# Substitutions in a nanobody against a bacterial DUF7718 domain-containing protein

The target, a bacterial DUF7718 domain-containing protein: MEVKAEQFVFLFSDNVRVRHSHKRIKNHIIEFVIQLEILIKDKWCPVVRYDTIHGFAHKDIIHPSGKVDKIPLPIQNFNEALIFAEEELRAEWEFFKMRYLEEVRQSEGI

The starting nanobody (VHH): QVQLQESGGGLVQPGGSLRLSCAASGFTFSDQTMYWVRQAPEKGLEWVSTISQYRARTYYKDSVKGRFTVSRDNAKNTLYLQMNSLKPEDAAQYYCATTLIPDGEANLYRGQGTQVTVSS

Co-folded model of the target and the binder:
């Protein structure tokens, strides 16, 4: 029984990218990490992450302060959770970017 | 108090239709991504559909695409699931759900559910 792994990066724009990693057995996803990142001052900053690291799918909202809100997803099948995560990121990455940037501005603007 | 109350379930023949509703209170409904999940007897929870707060984008389990439509009315704090072309495998207790962070810890909230039965 062979575990297969894939890792890749793709860009939504010059300063917004997704890092994708998953493992599967045949057609069944056994784990994944999908992370939206934005480029700020030459550093790629994580903004939203979907992963299975705790044995269930969850969405992490990552804040510039380092705080992470871990939000469980009620999607028990990891194939479905991975597809949902990719679809949500494709549809909403501009909103996630703007939320993060607004929080950066507020932390700097007092 | 966070409350989610599902309704609209019932008995329907294969190929029939039902419309589920979920009345929400105790949180700002328009700020939350909402989910439909279901549970058949002696099975785990199964995701059915998601509708986002941002631009009300919709997402579906593959087996229900084209048959089910999720929608929301933020003015009425109500979530809907229109189910068409129902199949025996759709029979389950249906729940609406959301995740809230009331005290810095995210919790999944769901209602008591509404039963959908599909029989010939």
């Amino acid at each position: 029984m062979e575990v297969k792994a894939e890792q890749f990066v793709f860009l939504f724009s010059d300063n917004v990218r997704v890092r994708h990693s998953h493992k599967r057995i045949k057609n069944h996803i056994i784990e994944f990490v999908i992370q939206l990142e934005i480029l700020i001052k030459d550093k790629w900053c994580p903004v939203v992450r979907y992963d299975t690291i705790h044995g269930f799918a969850h969405k992490d909202i990552i804040h510039p302060s380092g705080k992470v809100d871990k939000i469980p997803l009620p999607i028990q099948n990891f194939n479905e959770a991975l597809i949902f995560a990719e679809e949500e990121l494709r549809a909403e990455w501009e909103f996630f970017k703007m939320r993060y940037l607004e929080e950066v501005r507020q932390s700097e603007g007092i | 108090q966070v409350q989610l109350q599902e309704s609209g379930g019932g008995l329907v023949q294969p190929g029939g239709s039902l419309r589920l509703s979920c009345a929400a209170s105790g949180f700002t409904f328009s700020d939350q991504t909402m989910y439909w999940v279901r549970q058949a007897p002696e099975k785990g929870l199964e995701w059915v559909s998601t509708i986002s707060q941002y631009r009300a984008r919709t997402y579906y389990k593959d087996s229900v695409k084209g048959r089910f439509t999720v929608s929301r009315d933020n003015a009425k704090n109500t979530l809907y699931l229109q189910m068409n072309s129902l199949k025996p495998e759709d029979a389950a207790q249906y729940y609406c759900a959301t995740t809230l962070i009331p005290d810095g810890e995210a919790n999944l909230y769901r209602g008591q559910g509404t039963q959908v039965t599909v029989s010939s």

Residues are numbered sequentially along each chain, without an antibody numbering scheme. All structures and outcomes here are computed predictions, untested by experiment.

The site on the target ran from a strand (Asp69 to Pro72) through a loop (Leu73 to Gln76) to a helical surface, where Glu80, Glu87, Glu88 and Glu92 lay among Phe84, Ala91 and Phe95. The nanobody's CDR3 met the strand and loop, its CDR1 touched the loop, and its CDR2 covered the helical surface. Its framework added packing and two salt bridges, from Lys61 to target Glu80 and from Lys65 to target Glu87.

Every substitution was made in the nanobody, and each mutant was compared with its parent, the best design up to that point.

## Tyr35 to Lys and Thr50 to Met

This mutant was predicted to bind far less strongly than the parent. Tyr35 in CDR1 had rested against target Pro74, and Thr50 in CDR2 against target Phe84, but the mutant could not be placed reliably on the target. Lysine put a charge where a ring had met proline, and methionine may have crowded the phenylalanine. Either could have been responsible, and neither was kept.

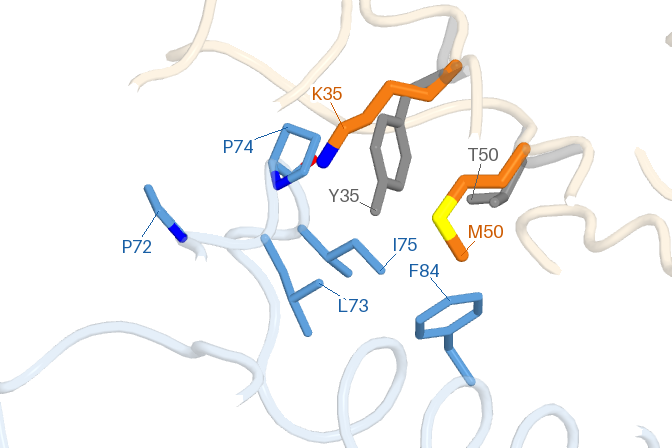
Tyr35 to Lys and Thr50 to Met, laid onto the parent's pose near target Pro74 and Phe84, with old side chains gray, new ones orange and target residues blue. Dashes in these pictures mark polar contacts in a single prediction; the text goes by what most predictions agree on, which may be fewer bonds.

## Arg57 to Thr

With Thr57 installed, the nanobody was expected to be a better binder. Arg57 in CDR2 had leaned on target Ala91, whereas threonine formed a hydrogen bond to target Glu92. In CDR3, Thr99 also gained packing against target Pro72. A short side chain with a well-placed hydroxyl apparently suited this spot better than a long cation with no salt bridge. This mutant became the parent.

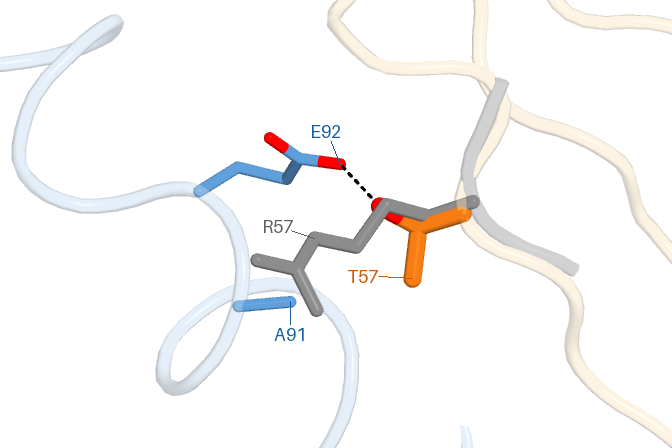
Arg57 to Thr, beside target Ala91 and Glu92.

## Thr33 to Tyr and Tyr59 to Arg

Against the parent, this pair lost heavily on predicted binding and was dropped. Thr33 in CDR1 had made no lasting contact, while Tyr59 in CDR2 had lain across target Phe84, Glu87 and Glu88. No dependable complex emerged for the mutant. Arginine might seem a match for those glutamates, but it may have been unable to replace the ring's broad packing. Added bulk at position 33 was another possible cause.

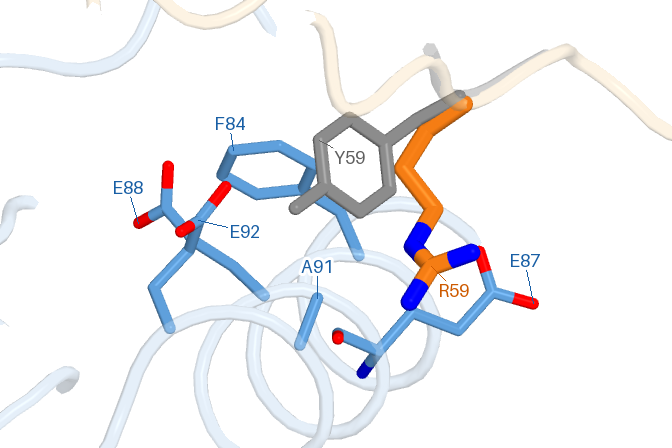
Tyr59 to Arg, laid onto the parent's pose near target Phe84, Glu87 and Glu88.

## Tyr54 to Phe and Leu108 to Trp

In this mutant, the modelled interaction was greatly weakened. Tyr54 in CDR2 had nestled against target Glu92, Phe95 and Phe96, and Leu108 in CDR3 against target Pro74. After the substitutions, the nanobody's position was uncertain. Phenylalanine removed only a hydroxyl, while tryptophan added considerable bulk beside the proline, and the two effects could not be separated. The parent stayed.

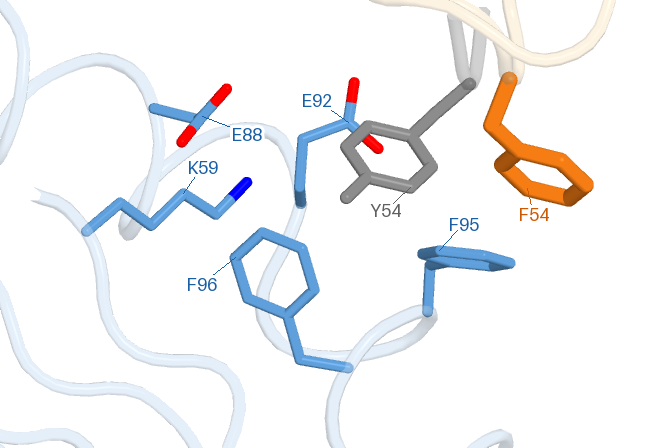
Tyr54 to Phe, among target Lys59, Glu92, Phe95 and Phe96.

## Tyr35 to Val and Arg55 to Val

The double valine mutant seemed, in the prediction, to bind much more weakly and was set aside. Tyr35 had covered target Pro74, and Arg55 in CDR2 had lain against target Phe95. The mutant had no trustworthy binding arrangement. Valine is hydrophobic, but it may have been too short to reach one or both partners.

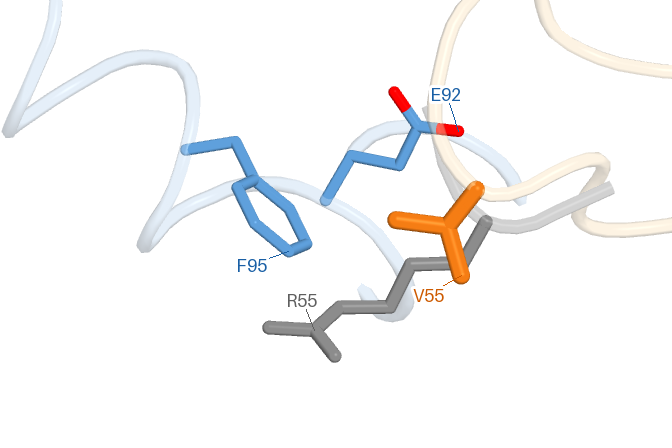
Arg55 to Val, beside target Glu92 and Phe95.

## Thr50 to Glu

With Glu50 in place, the nanobody was predicted to be a far poorer binder. Threonine had touched the ring of target Phe84, and this one substitution left no credible placement on the target. A carboxylate is costly to strip of water, and it was probably unwelcome against a nonpolar ring on an already acidic surface. Thr50 was retained.

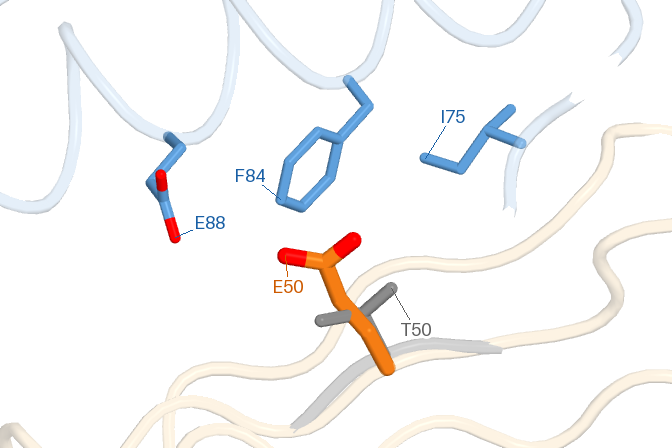
Thr50 to Glu, laid onto the parent's pose near target Ile75, Phe84 and Glu88.

## Arg55 to Gly

Against the parent, Gly55 lost by a wide margin on computed binding. Arginine had stretched along target Phe95, and without it the complex could not be modelled with confidence. Glycine removed both packing surface and a positive charge near the target's glutamates, and may also have loosened CDR2. Arg55 stayed.

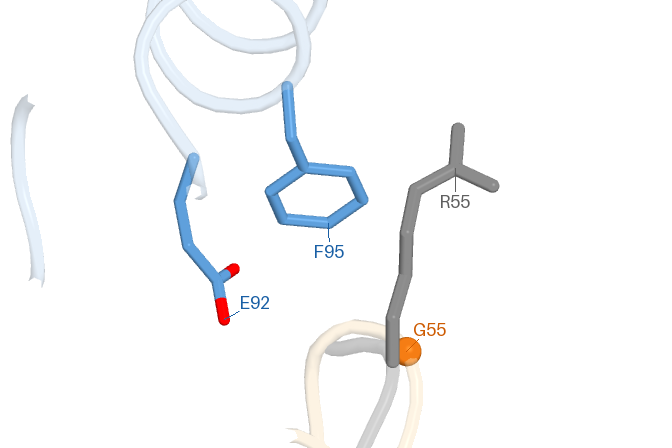
Arg55 to Gly, beside target Glu92 and Phe95.

## Thr57 to Arg and Ile101 to Ala

In this mutant, the predicted interaction was weakened. Restoring Arg57 traded the hydrogen bond to target Glu92 for the earlier contact with target Ala91. In CDR3, Ile101 had touched target Ile71, whereas alanine made no consistent contact. The result agreed with the earlier preference for Thr57, although the share due to each substitution was unknown. Neither was carried forward.

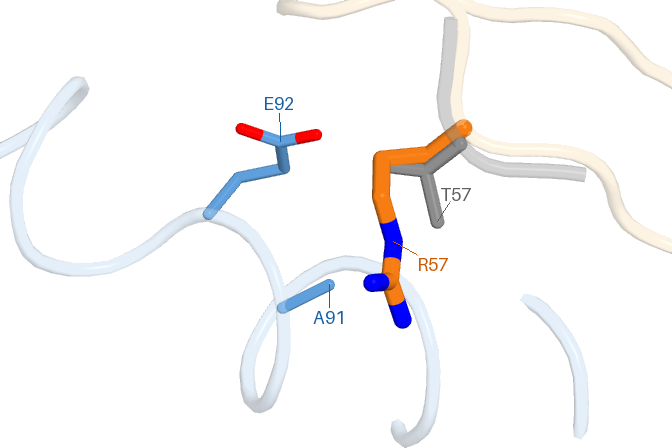
Thr57 to Arg, beside target Ala91 and Glu92.

## Tyr54 to Arg

The Arg54 mutant was computed to bind far less strongly than the parent. Tyrosine had fitted against target Glu92, Phe95 and Phe96, but arginine held no stable contact, even with the glutamate. This patch appeared to need the shape of a ring more than a complementary charge, and the substitution was dropped.

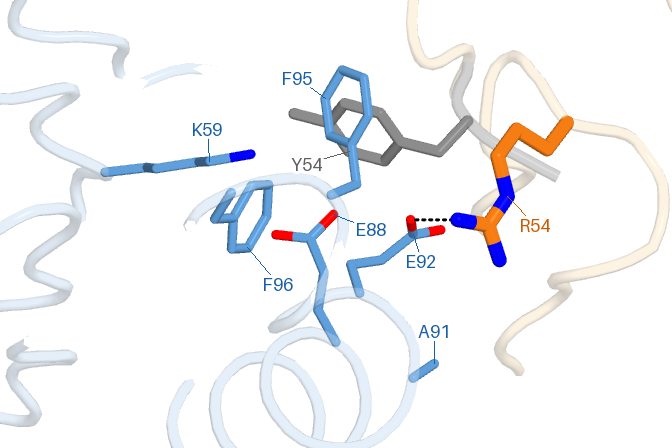
Tyr54 to Arg, near target Lys59, Glu92, Phe95 and Phe96.

## Tyr54 to Leu

With Leu54 installed, the nanobody was expected to be a much inferior binder. Leucine kept none of tyrosine's contacts with target Glu92, Phe95 and Phe96. Hydrophobicity alone seemed insufficient, perhaps because a branched side chain lacks the reach and flat face of the ring. The parent was unchanged.

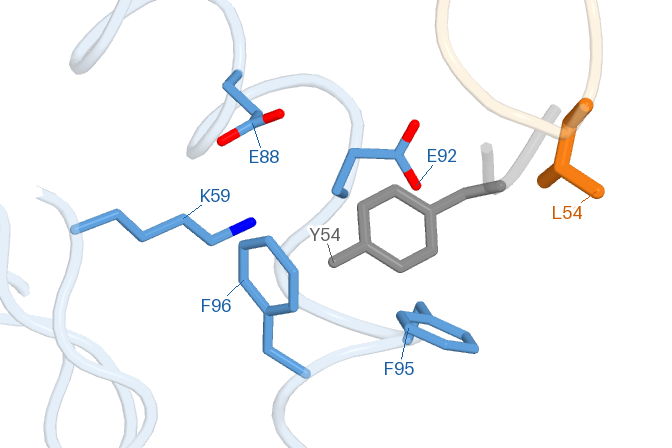
Tyr54 to Leu, near target Lys59, Glu92, Phe95 and Phe96.

## Ala56 to Gly

Against the parent, Gly56 won on predicted binding and was carried forward. Neither residue at this CDR2 position had a steady partner on the target, and framework Lys61 lost its packing against target Glu80, so the contacts did not explain the gain. Glycine permits backbone angles that alanine disfavors and may have eased the turn between Arg55 and Thr57.

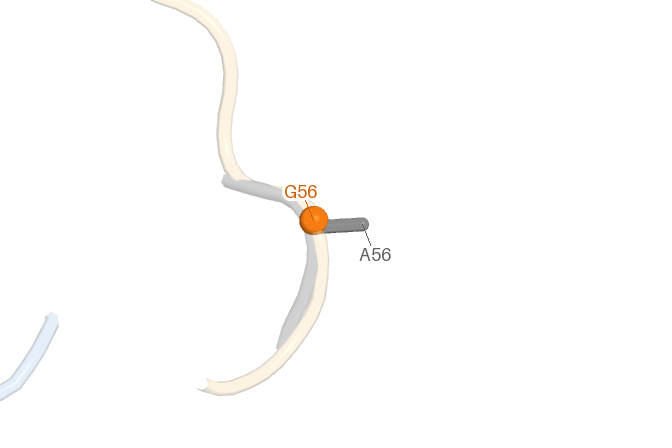
Ala56 to Gly, with no target residue close enough to be drawn.

## Tyr54 to Met and Ala106 to Tyr

In this mutant, the computed interaction was severely weakened. The parent's Tyr54 now made a hydrogen bond to target Lys59 as well as touching target Glu92, Phe95 and Phe96, and methionine held none of these contacts. In CDR3, Ala106 had only grazed target Lys70, Ile71 and Pro72. Tyr106 pressed against target Asp69 and Lys70, but Thr99 lost its hydrogen bond to the backbone of target Pro72. The single mutants at position 54 made methionine a plausible cause, though Tyr106 may have contributed. Both were discarded.

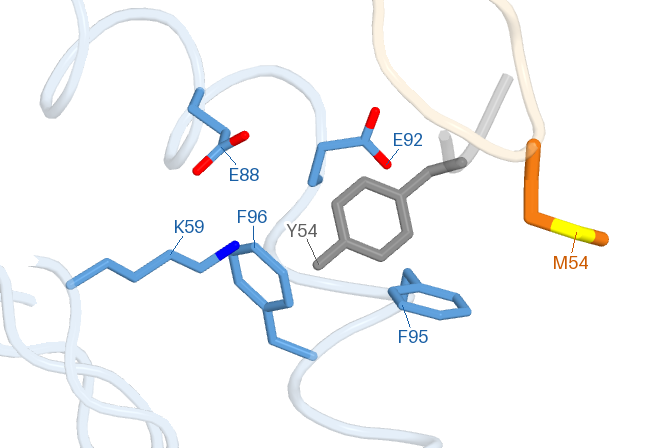
Tyr54 to Met, near target Lys59, Glu92, Phe95 and Phe96.

## Tyr54 to Asn

The Asn54 mutant appeared, as modelled, to bind far more weakly. Asparagine formed a hydrogen bond to target Glu92 but gave up tyrosine's packing and its bond to target Lys59. The neighboring Arg55 also lost its hold on the target: a hydrogen bond to the Ala91 backbone, a salt bridge with Glu92 and packing against Phe95. This suggested that Tyr54, which was kept, also helped position its neighbor.

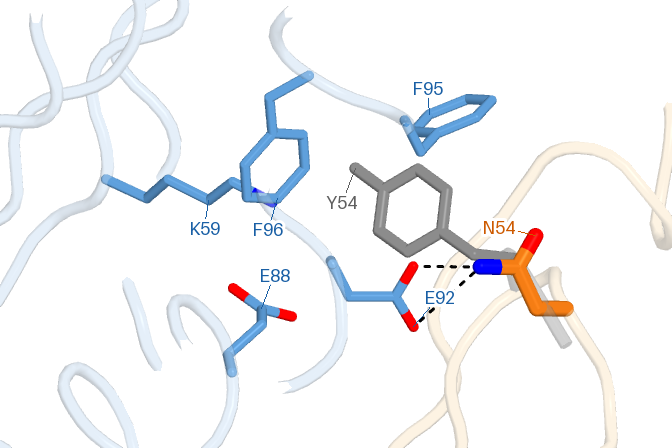
Tyr54 to Asn, near target Lys59, Glu92, Phe95 and Phe96.

## Thr50 to Ile

With Ile50 in place, the nanobody was predicted to be a poorer binder. Isoleucine met target Phe84, as threonine had. Framework Trp47 gained a hydrogen bond to target Glu80, while Leu108 lost contact with target Pro74. The larger side chain may have shifted the nanobody on the site. The penalty was milder than with glutamate, as might be expected beside a nonpolar ring, but Thr50 stayed.

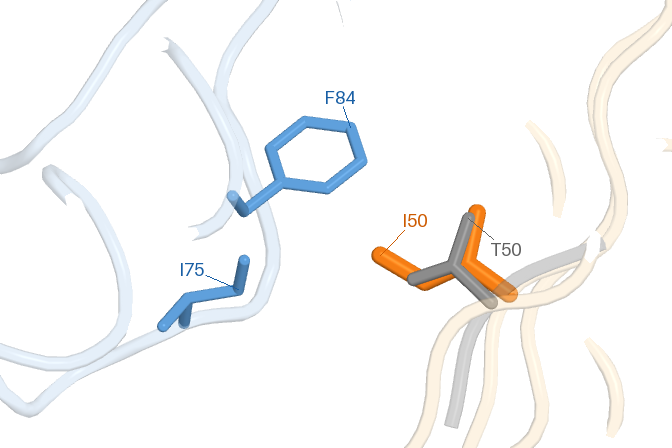
Thr50 to Ile, beside target Ile75 and Phe84.

## Gln32 to Val and Thr57 to Arg

Against the parent, this pair roughly tied on predicted binding and was not adopted. Position 32 in CDR1 made no lasting contact with either side chain. Arg57 again exchanged the hydrogen bond to target Glu92 for contact with target Ala91. The nanobody's Ser52 also lost its bond to that glutamate, while the backbone of Trp47 gained one to target Gln76. Val32 may have offset a cost of arginine, or Thr57 may have mattered less beside Gly56.

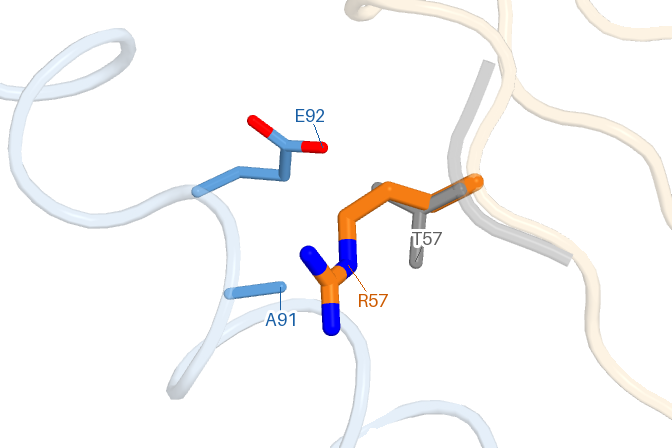
Thr57 to Arg, near target Ala91 and Glu92.

## Pro102 to Ile and Leu108 to Ile

In this CDR3 mutant, the modelled interaction was strengthened. Leu108 had reached only target Pro74, whereas Ile108 touched both target Pro72 and Pro74, although framework Val37 lost its contact with the latter. Position 102 had no regular partner before or after. Branching closer to the backbone may have fitted residue 108 to the two prolines, or removing Pro102 may have relaxed the loop. Both substitutions entered the parent.

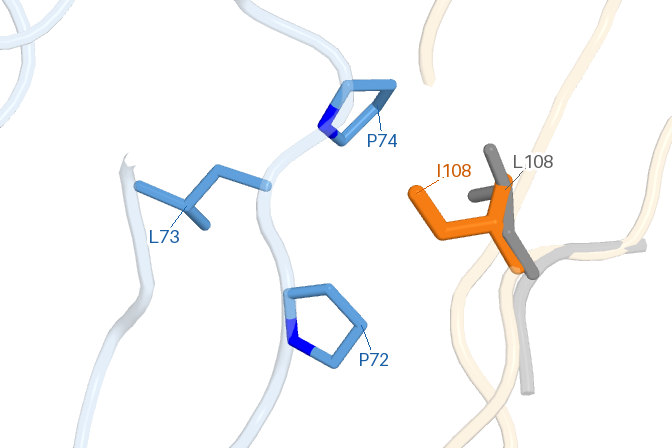
Leu108 to Ile, beside target Pro72, Leu73 and Pro74.

## Tyr54 to Phe and Tyr59 to Met

This mutant was predicted to bind much less strongly and was dropped. Tyr54 had bonded to target Lys59 and lain against target Glu92 and Phe96, but Phe54 touched only target Phe95. Met59 kept tyrosine's partners, target Phe84, Glu87 and Glu88.

The changes spread across the interface. Arg55 lost its salt bridge to target Glu92, and Ile101 left target Asp69. Tyr35 gained contact with target Phe84, and the Trp47 backbone bonded to target Glu80, but framework Glu46 came close to that same negative charge. The hydroxyl of Tyr54 may have helped align the interface, although phenylalanine was never tested alone.

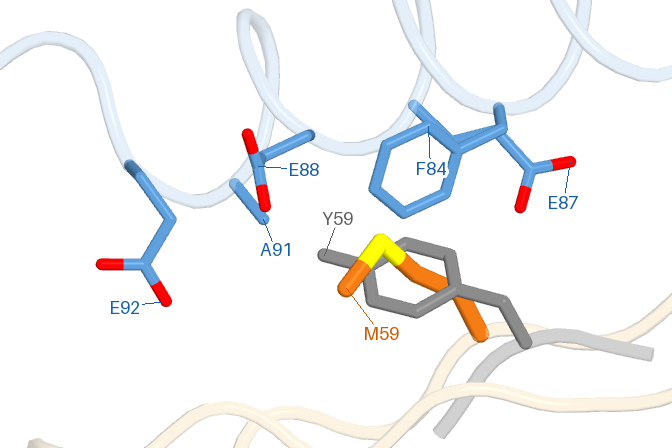
Tyr59 to Met, beside target Phe84, Glu87 and Glu88.

## Thr33 to Ser and Thr99 to Ser

With both serines installed, the nanobody was expected to be a superior binder, and it became the parent. Position 33 still made no steady contact. Ser99 retained threonine's packing against target Pro72 and the hydrogen bond to its backbone, but no longer touched target Ile71. No new contact accounted for the gain. Each substitution removed a methyl group while keeping a hydroxyl, which may have relieved crowding at either position.

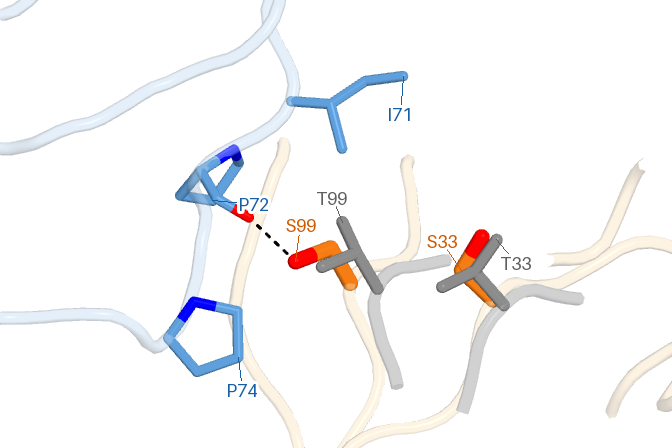
Thr99 to Ser and Thr33 to Ser, with target Ile71, Pro72 and Pro74.

## Ile101 to Thr

Against the parent, Thr101 came out about even on computed binding. Ile101 had rested on target Asp69, and threonine made no persistent contact. A hydrocarbon side chain against an aspartate probably contributed little, so losing that contact cost little. The parent kept Ile101.

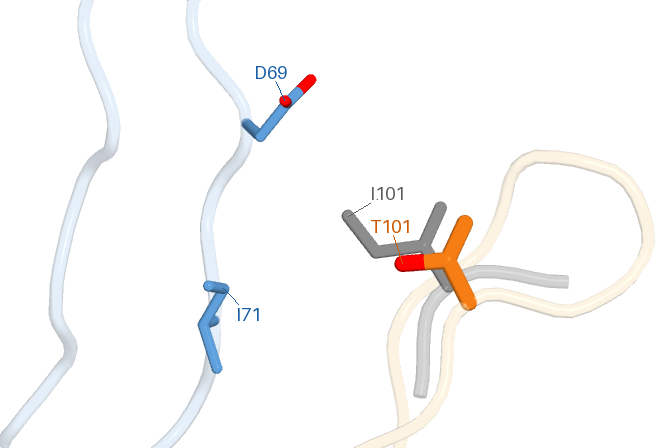
Ile101 to Thr, near target Asp69 and Ile71.

## The resulting nanobody

The best design overall: QVQLQESGGGLVQPGGSLRLSCAASGFTFSDQSMYWVRQAPEKGLEWVSTISQYRGTTYYKDSVKGRFTVSRDNAKNTLYLQMNSLKPEDAAQYYCATSLIIDGEANIYRGQGTQVTVSS

It carried Thr33 to Ser, Ala56 to Gly, Arg57 to Thr, Thr99 to Ser, Pro102 to Ile and Leu108 to Ile. Its predicted binding was far better than that of the starting nanobody, and its interface was modelled with confidence.

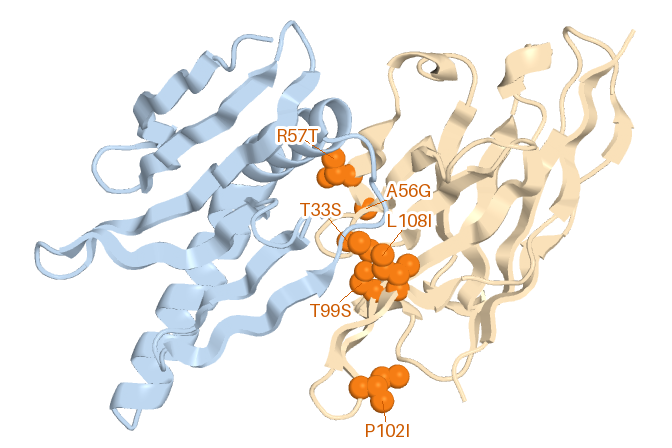
The whole final complex, with the target pale blue, the nanobody pale orange and the side chains that differ from the start as orange spheres.

## What this target wants from a binder

On the helical surface, the predictions most clearly favored Tyr54 and Arg55 in CDR2. The tyrosine offered a ring to target Glu92 and Phe96 and a hydrogen bond to target Lys59, and every mutant that replaced it fared far worse. The arginine engaged target Ala91, Glu92 and Phe95. Around them, the predictions favored a compact, uncharged Thr50 against target Phe84, a flexible Gly56 and, less consistently, Thr57 bonded to target Glu92. Tyr59 spanned target Phe84, Glu87 and Glu88, though it was only replaced in double mutants.

Along the strand and loop, the favored design set Tyr35 against target Pro74, Ile108 across both target Pro72 and Pro74, and the small hydroxyl-bearing Ser99 at the backbone of target Pro72. These preferences also rested on paired substitutions. Position 101 accepted isoleucine or threonine. In the framework, Trp47 lay against target Ile75 and Glu80, and Lys61 and Lys65 kept their salt bridges, but none of these was varied.

The predictions argued against negative charge or extra bulk at position 50, nonaromatic residues at 54 and loss of the side chain at 55. They also gave no support to adding arginine simply because the site was acidic. What they favored was keeping the large contact residues and making modest changes in size and flexibility around them.